# Reading a nanobody interface, mutant by mutant

The target is a hemerythrin family protein from Acidobacteriota, possibly just one domain of it.

Target sequence: MAFIKWNPKFGVGVNIIDTQHQELFDRVNALFDAMQAGRGKDEIGQTLAFLARYTGEHFKTEEDLMQKSAYPGYKDHKAVHDDLTRKVLELQGKLDKGSQMLSLPVMHFLRDWLSHHISEEDKKLAAHLNQAGAH

Starting nanobody (VHH): QVQLQESGGGLVQAGGSLRLSCAASGSIRSVLISDWDRQAPGKQRELVATIGQRGSTDYADSVKGRFTISRDNAKNTVYLQMNSLKPEDTAVYYCNALIQTSSGSLNDYWGQGTQVTVSS

Predicted complex (target, then binder):
């Protein structure tokens, strides 16, 4: 069973966002699988780097949609994105220096953050986009 | 403002025990990850133990079976129970935590460290 399992309740009702959320689940699962398999520091680092890049692309997609639709929650939603981005960059730095290992608490944090962000913040954005006629 | 305060360090004979505490105070919504690190003189800082919001834990191999990390959510306090201490455990022990503040921001916070000295 996957570390974080997609199910329909995570769907927010905007196709590009739902597709990207599923890919994010896949990237988190890949990182967890590498940790559980005892992969070396370089492979963990490459897997985390791919998660970080895709996370950035996803956040940019949402932020562009927010600006295009005049989403009133733009600043607060972007601040949440910026916080995770900063944390992921800090994790990359610690893993690159060998000063920290990837751990279960970190993996649970990433899973819980993503699930909560989708359920709370991205559903609000998607409701706004659908109300504004974004198809 | 969030602040971490460590306590419980000191001098102990080999084979003895100590319990470190790290209390978080301030405008906290949740403590997401708490770590204990240590640094001996001339050595690199190393992760000793980590605990997540859901209670999952991980330990450095050098302390497995001897150290136990735990948390008290009501007090926003994390503990490190250190049993069967060895001279090699002598170090400054640092608490750090990933905390979601009441405003929703995610930040890392660090304590100033507490000395643990294990005499032979």

Numbering is sequential along each chain rather than following an antibody scheme. Every structure and outcome here comes from a prediction model, and none from a laboratory measurement.

The target's site is mostly helical, with nonpolar P105, V106, F109 and W113 lying among polar and charged residues such as D83, K87, H108 and D112. Each mutant is compared with the baseline, the best design so far, which at first is the starting nanobody. Mutations are always in the binder.

## T50→L and T57→L

In CDR2, T50 rests against target P105, while T57 only grazes target L104 and P105. What happens when both become leucine?

The mutant is expected to be a weaker binder, so the baseline stays. The nanobody docks differently, with L50 against target H108 and L57 making no lasting contact. The extra bulk may not fit the original arrangement, though either mutation could be responsible.

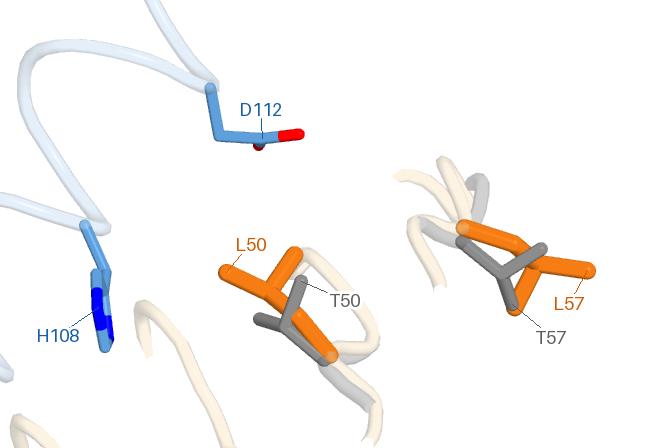
T50→L and T57→L near target H108 and D112, with the old binder laid onto the new pose, old side chains gray, new ones orange and target residues blue. Each close-up shows one of several predicted models, with close polar atoms joined by dashes; the text goes by what most predictions agree on, which may be fewer bonds.

## D58→E

D58 in CDR2 lies against target S103 and L104 and hydrogen-bonds to the L104 backbone. Does a longer side chain with the same charge matter?

A much weaker binder is expected, and the mutation is dropped. No reliable pose emerges, so there are no new contacts to read. Perhaps the close approach to the target leaves no room for glutamate's extra carbon.

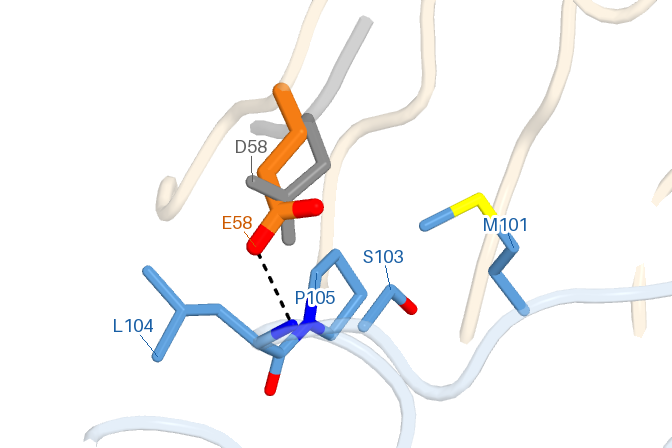
D58→E beside target M101, S103, L104 and P105.

## S30→I

S30 in CDR1 has no consistent contact with the target. What does a branched, nonpolar isoleucine do here?

The mutant is expected to bind about as well as the baseline, which is retained. I30 also makes no lasting contact, the likely reason so little changes, although framework L47 picks up contacts with target S99 and Q100.

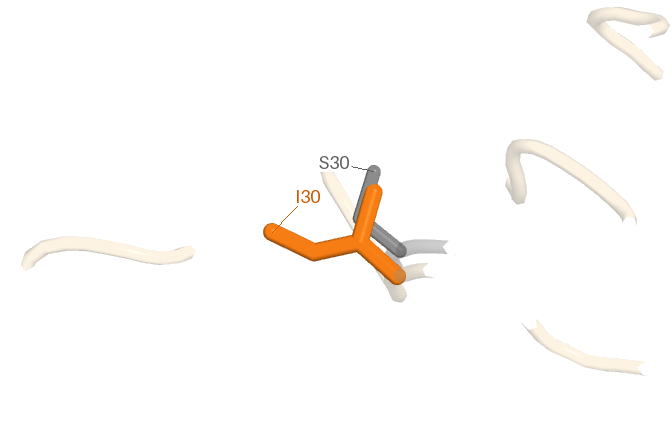
S30→I, with no target residue near enough to draw.

## L32→F and G52→S

L32 in CDR1 packs against target F109, and G52 in CDR2 just brushes target P105. How does the interface take a larger residue at each?

This pair is expected to make a stronger binder and becomes the baseline. F32 spans target F109, D112 and W113, while S52 meets P105 and hydrogen-bonds to H108. Binder Q53 gains a hydrogen bond to target D112 and binder R29 a salt bridge to target E121, though binder D58 loses its backbone bond. An aromatic ring among aromatics and a hydroxyl beside histidine both make chemical sense, but the credit cannot be divided.

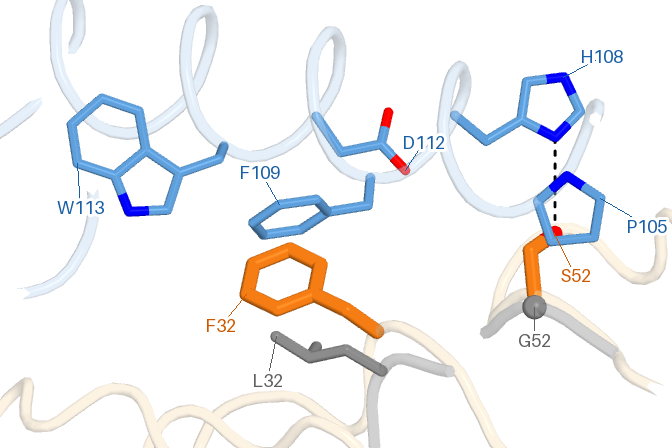
L32→F and G52→S with target P105, H108, F109, D112 and W113.

## I33→L

I33 in CDR1 sits on the nonpolar patch of target P105, V106 and F109. Does moving the side chain's branch point make a difference?

The prediction is for a stronger binder, and L33 is carried forward. It touches the same residues, while binder R54 and D58 add packing and binder S52 loses its bond to target H108. The contacts do not clearly explain the gain; leucine may simply fit the patch more comfortably.

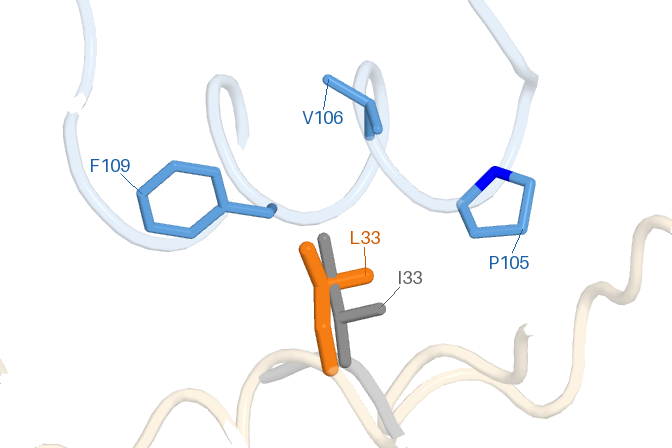
I33→L against target P105, V106 and F109.

## S56→A and G104→R

S56 in CDR2 touches target L104 and P105 and hydrogen-bonds to H108. G104 in CDR3 skims target V80 and D83. What comes of removing a hydroxyl and adding a positive charge?

Expected binding is essentially unchanged, and the baseline stands. A56 keeps the packing, and binder S52 takes over the bond to target H108. R104 forms salt bridges with target D76 and E121 but lies near the positive K124, while binder R29 switches from target E121 to E120. These gains and losses may cancel.

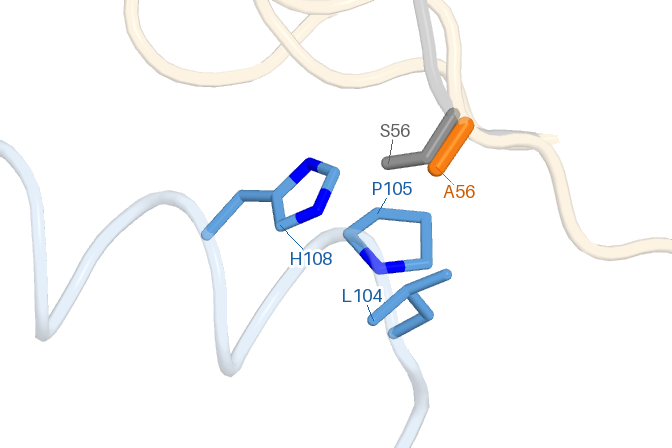
S56→A near target L104, P105 and H108.

## S30→I with F32, L33 and S52

Binder S30 still has no regular partner on the target. How does isoleucine fare now that nearby residues have changed?

This time the mutant is expected to be a much weaker binder, and it is discarded. I30 reaches target H116, but binder L33 loses target V106, Q53 its bond to target D112, and R54 its packing on target H108. Isoleucine seems harmless when it stays clear of the target, yet disruptive when this remodelled loop brings it into contact.

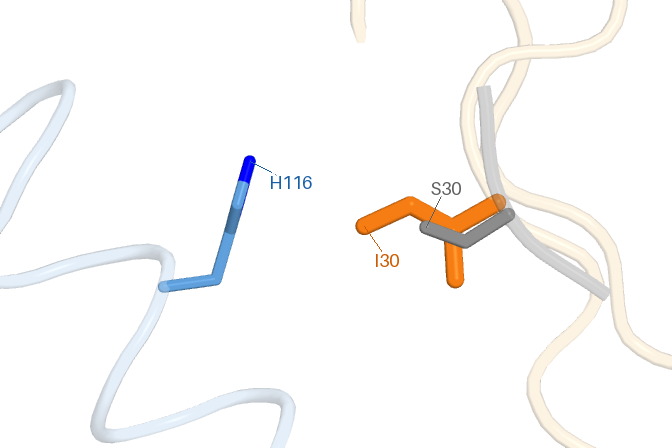
S30→I beside target H116.

## S56→A

Binder S56 lies against target L104 and P105, with its hydroxyl bonded to H108. What does alanine do by itself?

Neither a stronger nor a weaker binder is expected, so the baseline keeps S56. A56 preserves the packing, and binder S52 again bonds to target H108, which probably makes up for the missing hydroxyl.

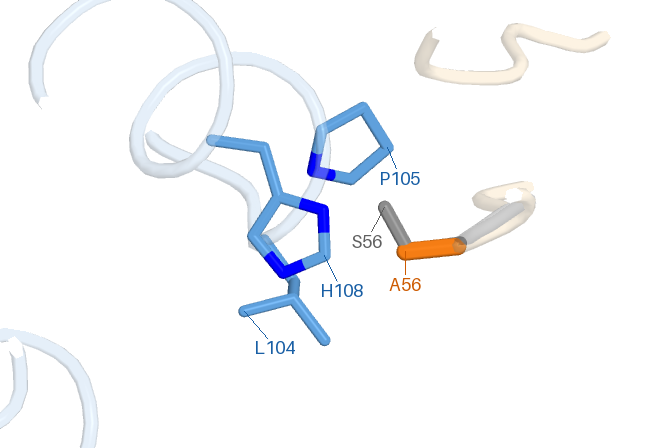
S56→A with target L104, P105 and H108.

## R54→S, S56→A and G104→R

R54 in CDR2 packs on target H108 and D112 and forms a salt bridge with D112, despite the target's R111 nearby. What if it becomes serine, alongside the earlier mutations at S56, by target H108, and G104, by target V80?

The result is expected to be a weaker binder and is set aside. S54 hydrogen-bonds to target H108, but both its salt bridge and binder Q53's bond to target D112 are gone. A56 adds packing on target H108, and R104 pairs with target E121. Since the other two mutations were neutral together, R54→S is the likely cause, suggesting that holding D112 outweighs any repulsion from R111.

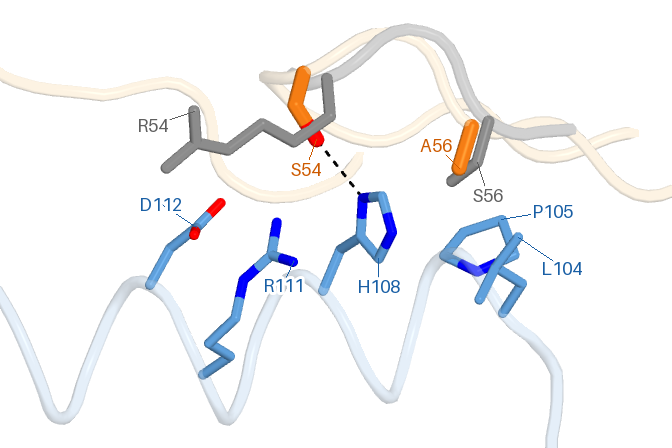
R54→S and S56→A near target L104, P105, H108, R111 and D112.

## S56→A, Q100→L and G104→R

Q100 in CDR3 makes only glancing contact with target W113 and H116. What follows if it becomes leucine, again with S56 losing its bond to target H108 and G104 enlarged near target V80 and D83?

Here a stronger binder is expected, and all three mutations enter the baseline. L100 packs against target H116, A56 stays on target L104 and P105, and R104 bridges to target D76 and E121. Only Q100→L separates this mutant from the neutral pair, so leucine appears to tip the balance in this setting, probably by covering the histidine ring.

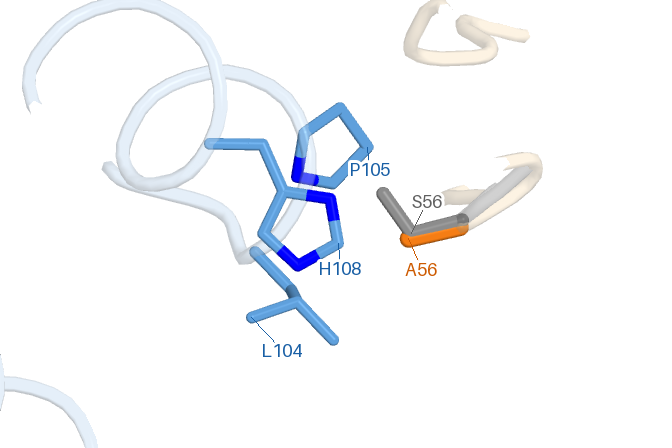
S56→A beside target L104, P105 and H108.

## S52→T, L98→F and D108→A

Binder S52 touches target P105 and bonds to H108. In CDR3, L98 packs on target K87 and F109, and D108 forms a salt bridge with K87, close to the target's acidic E90. What is the effect of enlarging the first two and removing the charge from the third?

The mutant is expected to be a far weaker binder and is not kept. The pose shifts: T52 loses target H108, F98 spreads onto target D83, L84 and W113, and A108 meets target D83. Binder L33, R54 and A56 all lose packing. The new contacts may come at the cost of CDR2's fit, but no single mutation can be blamed.

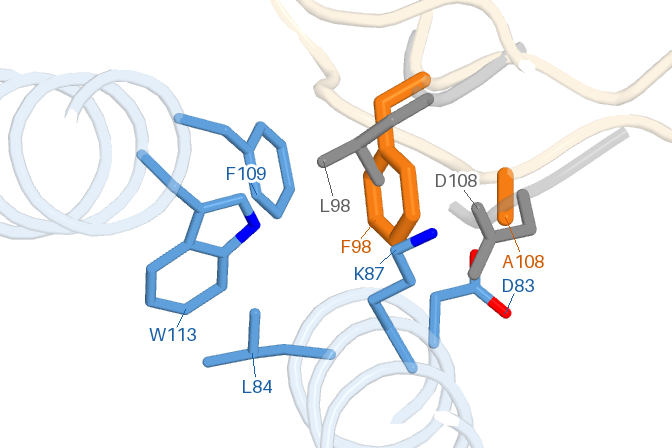
L98→F and D108→A near target D83, L84, K87, F109 and W113, with the old binder laid onto the new pose.

## Q53→R, A56→G and R104→Y

Binder Q53 bonds to target D112, A56 rests on target L104 and P105, and R104 pairs with target D76 and E121. How do arginine, glycine and tyrosine serve in their places?

They are expected to give a much weaker binder, leaving the baseline as it is. The model finds no dependable pose, so the cause is uncertain. R53 might add repulsion beside the binder's own R54, while glycine gives up a methyl group and tyrosine cannot form salt bridges.

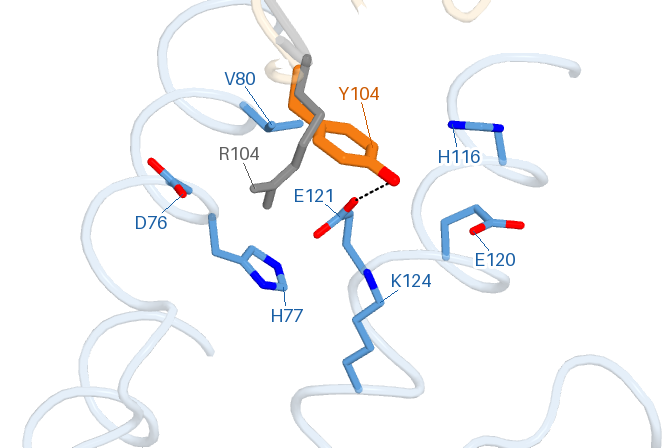
R104→Y among target D76, H77, V80, H116, E120, E121 and K124.

## F32→L, R54→Q and L106→I

Binder F32 covers target F109, D112 and W113, and R54 holds target H108 and D112. L106 in CDR3 packs on target D83 and F109, with its backbone bonded to D83 and R86. What do these chemically modest swaps add up to?

A far weaker binder is predicted, and none is adopted. L32 hardly reaches target F109, and Q54 hydrogen-bonds to target H108 and D112 without a salt bridge. I106 moves to target W113 and H116, and binder R104 loses its salt bridges. A displaced CDR3 is a plausible cause, though the mutations' effects cannot be separated.

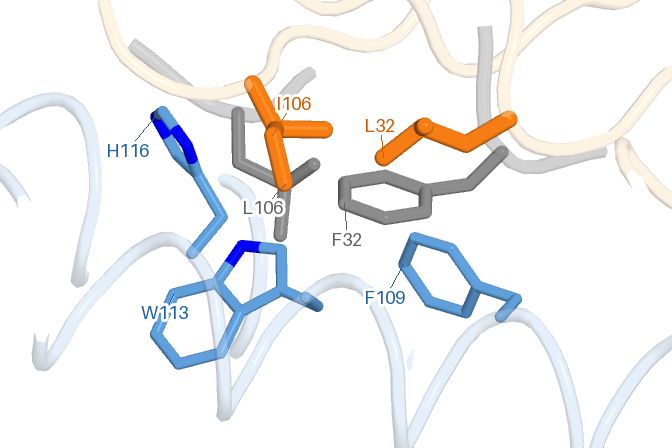
L106→I and F32→L near target F109, W113 and H116, with the old binder laid onto the new pose.

## L98→Y

Binder L98 lies against target K87 and F109. How does tyrosine compare?

On its own, this mutation is expected to make a much weaker binder, so leucine stays. Y98 touches the same residues, but binder L106 loses its backbone bond to target D83, R104 its bridge to target D76, and Q53 its bond to target D112. The ring probably pushes its neighbors out of place, which would also fit the mutant containing F98.

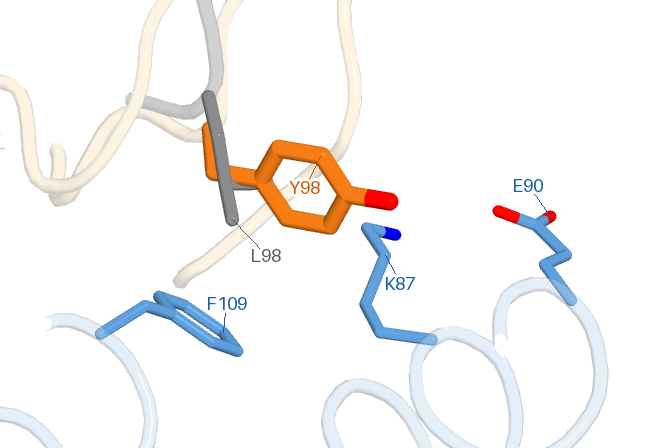
L98→Y beside target K87, E90 and F109.

## F32→L, R104→G and S105→R

Binder F32 packs on target F109, D112 and W113, R104 bridges to target D76 and E121, and S105 lightly touches target D83. What happens when the ring goes and the arginine moves one place along?

Expected binding is about level with the baseline, which remains. L32 still contacts target F109 and W113, while G104 only grazes target V80. R105 packs on target A79 and forms a salt bridge with D83, which may offset the losses. Neither F32 nor R104 appears indispensable.

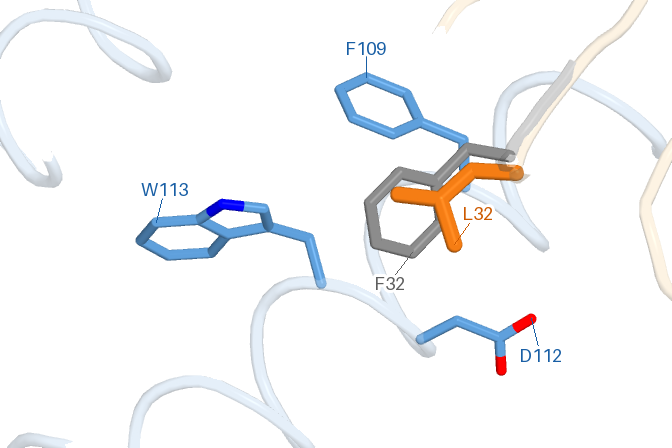
F32→L near target F109, D112 and W113.

## What this target wants from a binder

The best design carries L32→F, I33→L, G52→S, S56→A, Q100→L and G104→R, and is expected to be a much stronger binder than the starting nanobody, with a confidently predicted interface.

Final sequence: QVQLQESGGGLVQAGGSLRLSCAASGSIRSVFLSDWDRQAPGKQRELVATISQRGATDYADSVKGRFTISRDNAKNTVYLQMNSLKPEDTAVYYCNALILTSSRSLNDYWGQGTQVTVSS

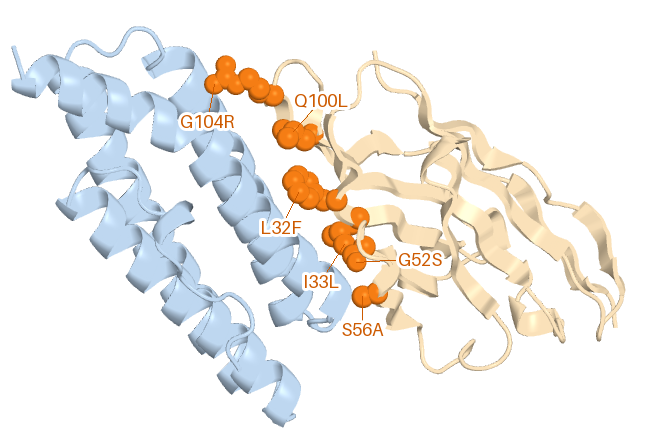
The whole final complex, with the target pale blue, the binder pale orange and side chains that differ from the start as orange spheres.

The predictions favor nonpolar cover for target P105, V106, F109 and W113, supplied by binder L33 and by F32, where leucine can also serve in some settings. They favor leucine at binder position 100 against target H116, and at position 98 against target K87 and F109.

Around that core, they favor a small hydroxyl at binder position 52 or 56 for target H108, and Q53 and R54 for target D112. The best design also keeps binder L106's backbone bonded to target D83 and R86, and binder D108 paired with target K87, though neither was changed alone. Arginine at binder position 104 or 105 finds acidic partners without a clear benefit of its own.

The predictions disfavor aromatic rings at binder position 98, glutamate at 58, serine at 54, paired leucines at 50 and 57, and isoleucine at 30 once its neighbors have changed. Above all, they favor side chains that add contact while leaving the existing fit intact.